Fitting a minibinder to a Sulfolobaceae ferredoxin subunit

The site on this target, the ferredoxin subunit of nitrite reductase and ring-hydroxylating dioxygenase from Sulfolobaceae, poses a mixed chemical problem. Phenylalanine and leucine offer nonpolar surface, but they lie among histidines, basic side chains and loop backbone. A binder has to cover the greasy parts without stranding the polar groups beside them.

Target sequence: MPWYKRIINQIITADQLFHFYIPVSGLKSVIVDRPEMRVGEKKKVLIGDKEILLFYLGGDRYLAFDSKCPHLGCDLSKVGVLIREELVCQCHFSHFSVVDGRPIKGASKRPIRVYPVKVEGGKLILG

Starting binder, 83 residues: SPEKLREIIESARKILAMFPDENDRKAIIEIVEDILKKAPNITLADREEFYNRFTEIVDKNYLGDEEKERELYAGMDRIIALA

The two are predicted to dock like this:
């Protein structure tokens, strides 16, 4: 193996230590029955041992997040709203990107986890 | 009510005790004054403004200190809820 490939591998490994990339592990896709929801509705759903916040946007479009705000743990099923491509916690006004969960402004400096959602038939595939 | 006002004052004094800088304490007092001026008609936009101003002061002094943040935001939550 050329010496520069060992250097590249060290860079890639160090990059993973900063949690910028999630290669792994873990969670296999979870399939659930498509819940009955009106457009704009949010629901907290229990999937395995995780409480997930689900928003229905109409058609086959859903957004899924952790149900607790990463700032101080406010229940986003109660105080979370979607405004202009942002999830906003109304406890202390942390704003998160709906695309990748990164903090945009407000109290939280930590991202919220976003769960990919795919619709197949009458099922949701969360993963 | 007189009980609510006393609780607001107590909560504000506990918050102020956590900030040694005179300008930070003045800024916190201004937030509480603006809360009281707007009560009972505090809108969601007003709450966001109050918390953004408070967050700037908290971040300056306690960024990353979850225990102190929890105490400080609980105090501000109480003030706004009682107003």

All structures and outcomes here come from modelling, and none has been checked in the laboratory.

At the start, binder helix 3 sets L44, R47, E48 and Y51 around target F93, while its D59 forms a salt bridge with target K109. Helix 4 faces target H71, L72 and H92. Each mutant is built from and compared with the incumbent, the best design up to that point. All mutations are in the binder.

Mutant 1. Y51R in helix 3 and R70L in helix 4 make predicted binding far weaker. Y51 had rested against target H92 and F93, while R70 lay on target L72 and hydrogen-bonded to its backbone. The mutant cannot be placed reliably, so its contacts are unknown. Trading an aromatic ring for a flexible cation is a plausible cause, but the mutations are not separated.

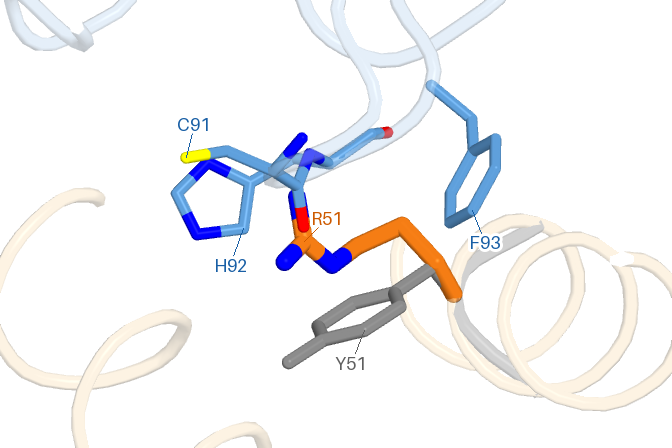
Y51R overlaid on the incumbent's pose near target C91, H92 and F93, with the old side chain gray, the new one orange and target residues blue. These views use one predicted model apiece and draw its polar contacts as dashes; a bond that most other predictions lack is treated as absent in the text.

Mutant 2. With R47L, E48D, N52Y and T55V, all in helix 3, predicted affinity is much lower. In the incumbent, R47 and E48 flank target F93 and hydrogen-bond to the target's Q90 backbone and H95, respectively. N52 and T55 only graze the loop around target G106. No dependable binding mode emerges, and no single mutation can be blamed from this mutant.

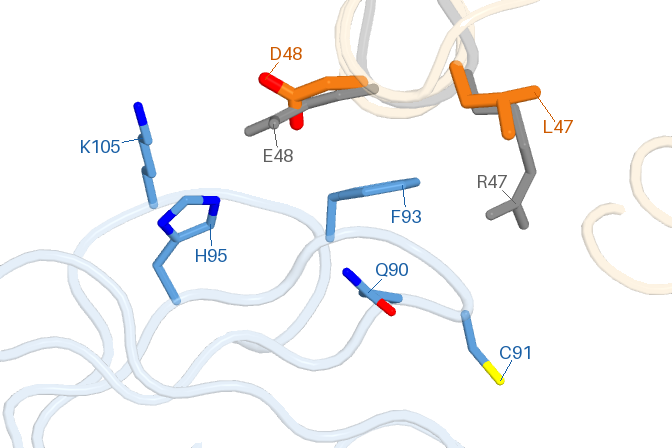
E48D and R47L overlaid on the incumbent's pose near target Q90, F93 and H95.

Mutant 3. E48D alone gives far weaker predicted binding. Like the glutamate, the aspartate touches target F93 and hydrogen-bonds to H95, so the contacts do not explain the loss. A side chain shorter by one methylene may reach the same partners only with strain. This mutation could be enough to account for mutant 2.

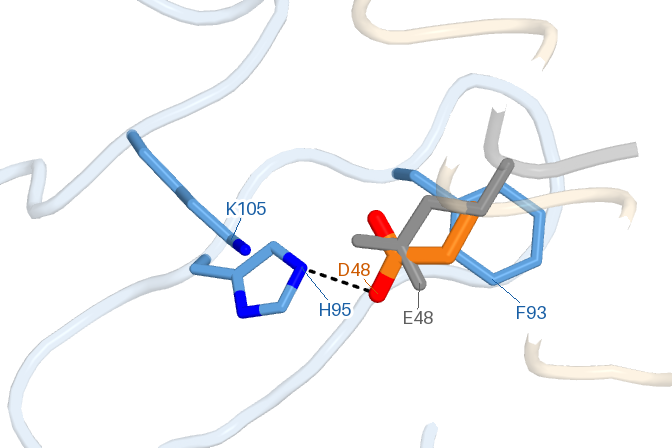
E48D beside target F93, H95 and K105.

Mutant 4. E48A and N52L in helix 3, with E69H and R70I in helix 4, lower predicted affinity. A48 still touches target F93, but the hydrogen bonds from binder positions 48, 69 and 70 to target H95, H71 and L72 disappear. L52, H69 and I70 make only glancing contact. The binder shifts, bringing its Y73 against target A107, which apparently does not repay what is lost.

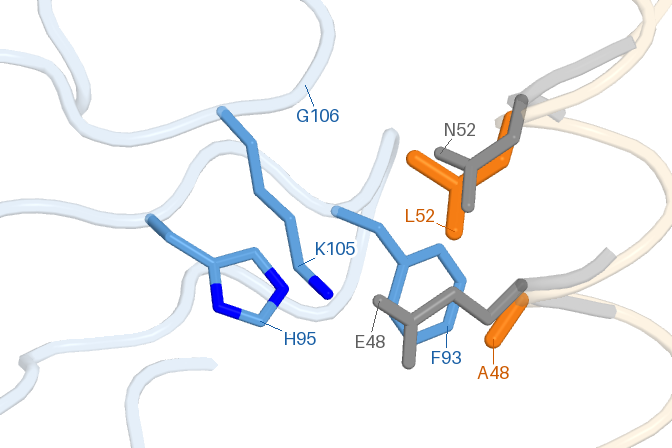
E48A and N52L near target F93, H95 and G106.

Mutant 5. R47L and R70K leave predicted binding essentially unchanged, and the incumbent stays. L47 keeps contact with target F93 and K70 with target L72, though neither retains its arginine's backbone hydrogen bond. Binder L44 also leaves target Q90 and F93, and E69 loses its bond to target H71. The hydrocarbon portions of these arginines may matter more than their charged tips.

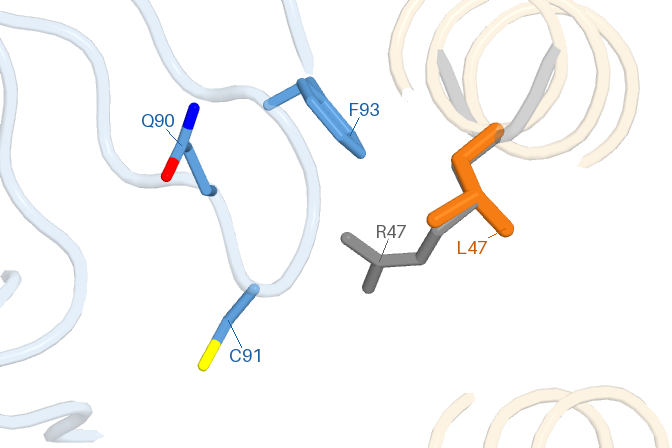
R47L beside target Q90, C91 and F93.

Mutant 6. N23D, L44I, N52D and Y73F together strengthen predicted binding, and this mutant becomes the incumbent. D23, in helix 2, has no lasting target contact, and D52 skims target G106 as the asparagine did. I44 keeps target F93 but gives up Q90. In helix 4, F73 covers target H71, L72 and H92 just as the tyrosine did, while binder T55 settles against target A107. The fit may be a little snugger, but no individual mutation can take the credit.

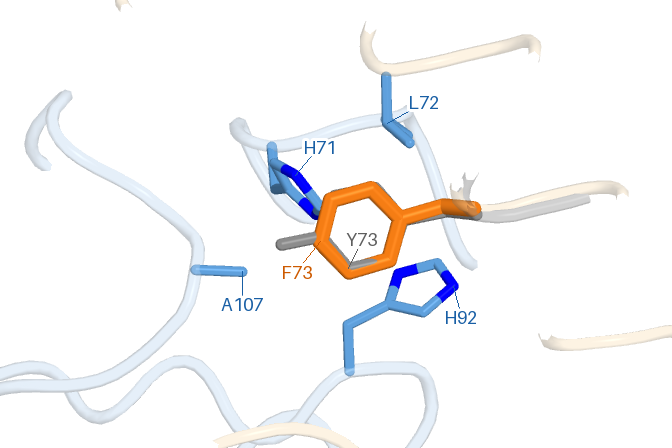
Y73F among target H71, L72, H92 and A107.

Mutant 7. For E66R and E69D in helix 4, predicted affinity is higher, and both are carried forward. In the incumbent, E66 only brushes target L72 and R110, and E69 now merely grazes H71 and L72. R66 donates a hydrogen bond to the backbone of target H71, while D69 rests against that histidine and hydrogen-bonds to it. This grip seems to outweigh both the positive charge placed near target R110 and the loss of binder T55's contact with A107.

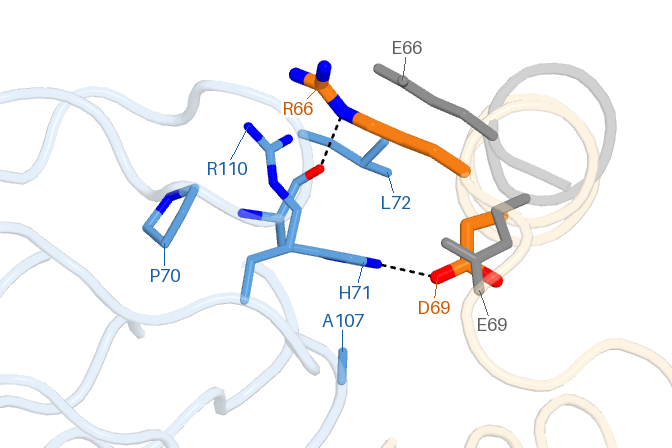
E66R and E69D near target P70, H71, L72 and R110.

Mutant 8. E33K, in helix 2, makes predicted binding stronger and joins the incumbent. Neither side chain has a persistent contact with the target, so the interface offers no explanation. The charge reversal might act through the binder's own stability or its overall electrostatics.

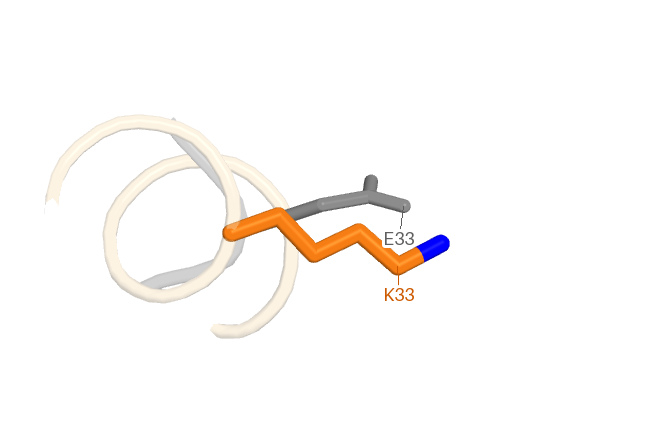
E33K, with no target residue close enough to be drawn.

Mutant 9. Restoring tyrosine with F73Y makes no appreciable difference to predicted affinity, so F73 stays. The phenylalanine lies against target H71, H92 and A107, and the tyrosine keeps these neighbors and adds L72. The shared ring appears to do the work. This also cautions against attributing the gain in mutant 6 to Y73F.

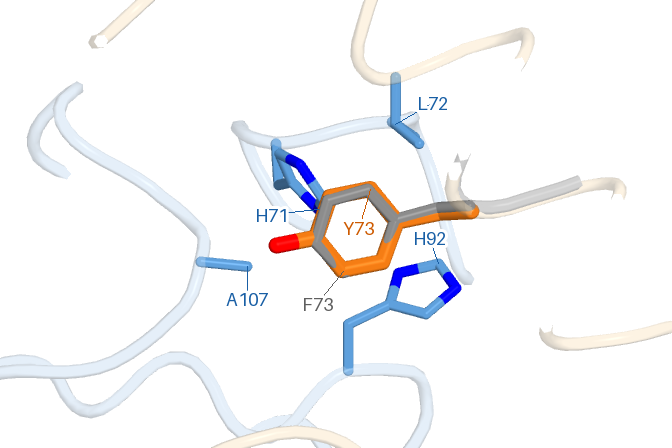
F73Y among target H71, L72, H92 and A107.

Mutant 10. Predicted binding is much weaker with E48G and Y51W in helix 3 plus R66L and D77E in helix 4. The replaced residues had engaged target F93, H95, H92, H71 and R110, with D77 hydrogen-bonding to H92. The mutant's placement is too uncertain to assign new contacts. Glycine can loosen a helix, tryptophan may crowd the site and leucine has no side-chain donor, so several causes are possible.

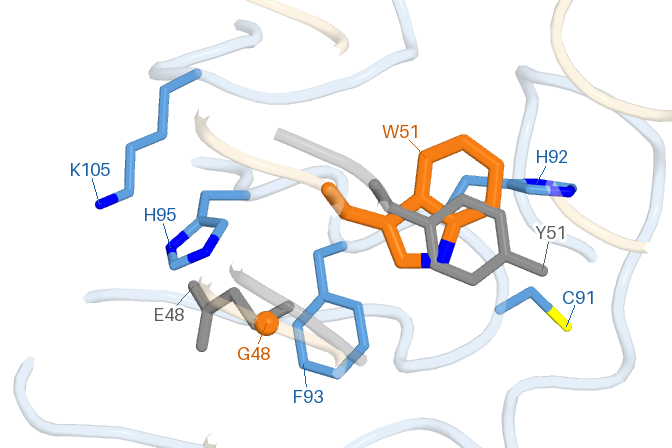
Y51W and E48G near target H92, F93 and H95.

Mutant 11. L63I, in the loop before helix 4, together with R66M, D69N and F73E, sends predicted affinity far lower. L63 had leaned on target K109, and the other positions had surrounded target H71. No trustworthy pose remains. Dismantling the hydrogen bonds to H71 while replacing a ring with a carboxylate may be too much for this patch, though the effects cannot be separated.

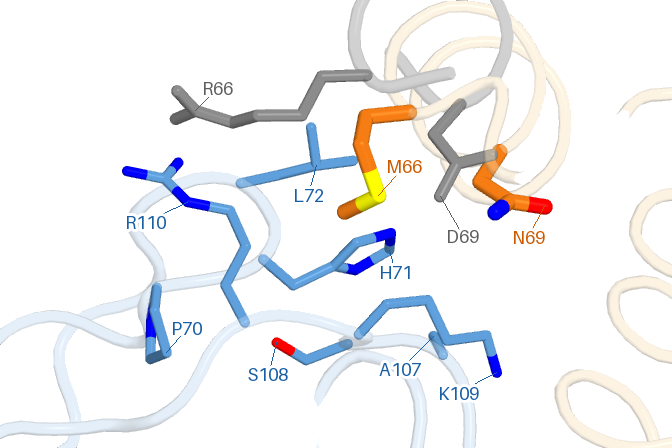
R66M and D69N overlaid on the incumbent's pose near target H71, L72 and R110.

Mutant 12. After L63Y, predicted binding holds level, and the incumbent is kept. Tyrosine lies against target K109 as leucine does, consistent with either offering nonpolar surface to the lysine's long stem. Elsewhere, binder E48 loses its hydrogen bond to target H95 at no evident net cost.

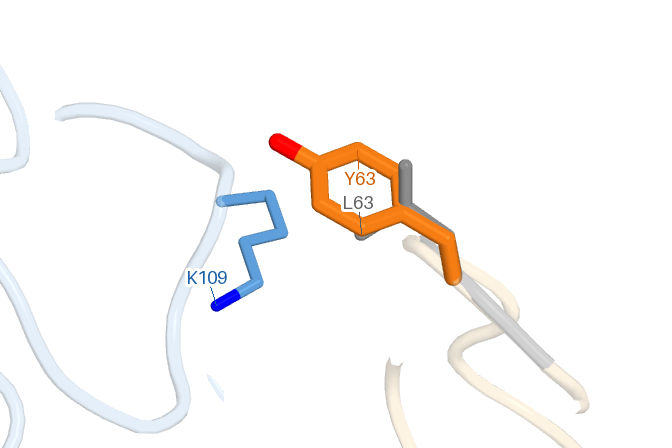
L63Y beside target K109.

Mutant 13. The reversion D52N leaves predicted affinity about where it was, so D52 remains. The aspartate skims target F93 and K105, and the asparagine only F93, suggesting that charge counts for little at this edge of helix 3. The bond from binder E48 to target H95 again disappears, so it looks dispensable on its own.

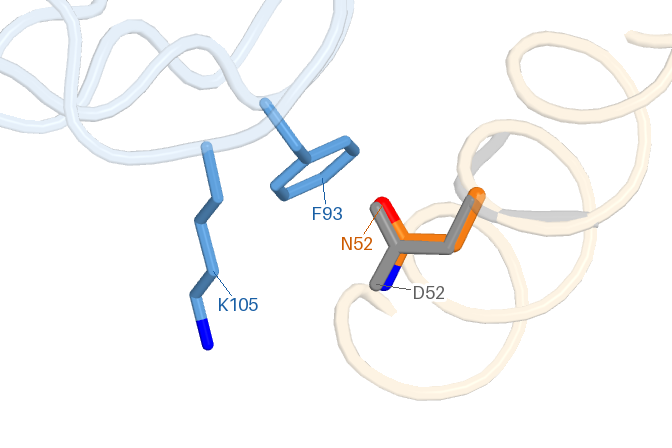
D52N near target F93 and K105.

Mutant 14. D69F weakens predicted binding. The aspartate's hydrogen bond and close contact with target H71 give way to a ring that only brushes H71 and L72. Binder R66 gains a bond to the backbone of target P70, but D77 no longer sits closely against target H92. This single mutation suggests that H71 is better served here by a compact polar partner than by nonpolar bulk.

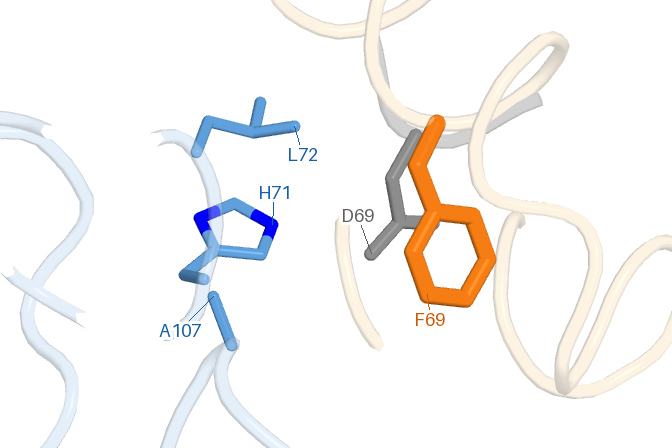
D69F beside target H71, L72 and A107.

Mutant 15. Combining R47T, E48T, L63Q and F73Y yields much lower predicted affinity. Both threonines touch target F93, but the bonds from R47 to the target's Q90 and C91 backbone and from E48 to H95 are gone. Q63 lets go of target K109, and binder D77 loses close contact with target H92. Y73 keeps the ring's contacts and was neutral alone, so suspicion falls on the others, including the short, branched threonines, which suit helices poorly.

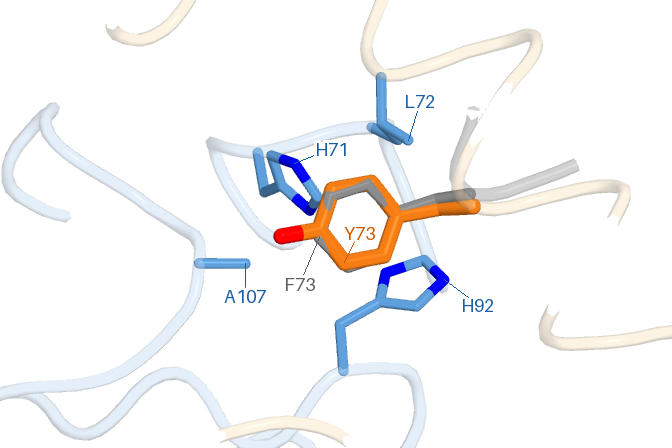
F73Y near target H71, L72, H92 and A107.

Mutant 16. With E48D, Y51L, D69S and R70L, predicted binding is far weaker. The original side chains had met target F93, H95, H92, H71 and L72, and the model finds no convincing arrangement for their replacements. E48D was already very costly alone, so this mutant says little about the other mutations.

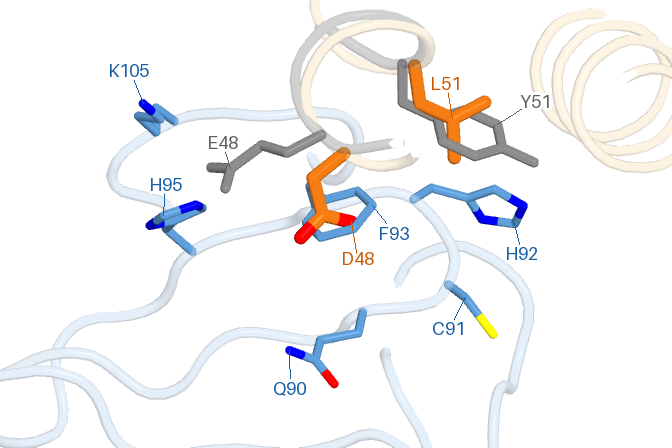
Y51L and E48D overlaid on the incumbent's pose near target H92, F93 and H95.

The best design overall is mutant 8, which carries N23D, E33K, L44I, N52D, E66R, E69D and Y73F. Its predicted binding is far stronger than that of the starting binder, and its interface is modelled with confidence.

Final sequence: SPEKLREIIESARKILAMFPDEDDRKAIIEIVKDILKKAPNITIADREEFYDRFTEIVDKNYLGDREKDRELFAGMDRIIALA

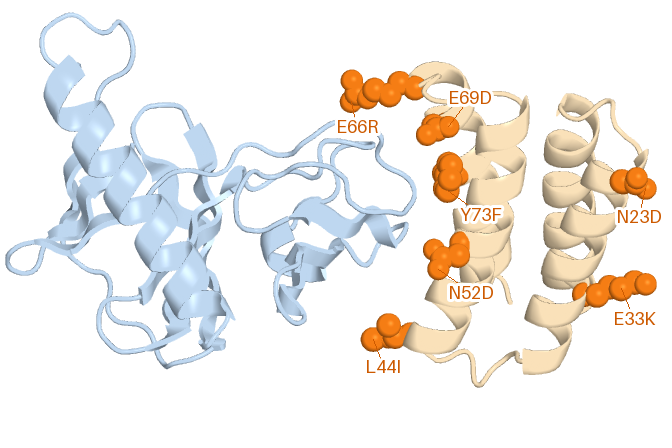
The final complex, with the target pale blue, the binder pale orange and side chains that differ from the start shown as orange spheres.

The predictions favor a binder that covers target F93 with helix 3 and holds target H71 and H92 with helix 4. Around F93, they favor I44, arginine or possibly leucine at 47, glutamate at 48 and tyrosine at 51. Every mutant that replaces Y51 fares badly, though each carries other mutations too.

On helix 4, they favor a long donor at 66, as in arginine, to reach the target's H71 backbone, paired with aspartate at 69 for the histidine itself. Position 73 suits an aromatic ring, either phenylalanine or tyrosine, and arginine or lysine at 70 can cover target L72. D77's bond to target H92 and D59's salt bridge to target K109 persist, although neither is tested alone. Leucine or tyrosine serves at 63, aspartate or asparagine at 52, and lysine is preferred to glutamate at 33, away from the interface.

The clearest things to avoid, according to the predictions, are aspartate at 48, phenylalanine at 69 and stripping several polar contacts while also removing the side-chain bulk that covers the site.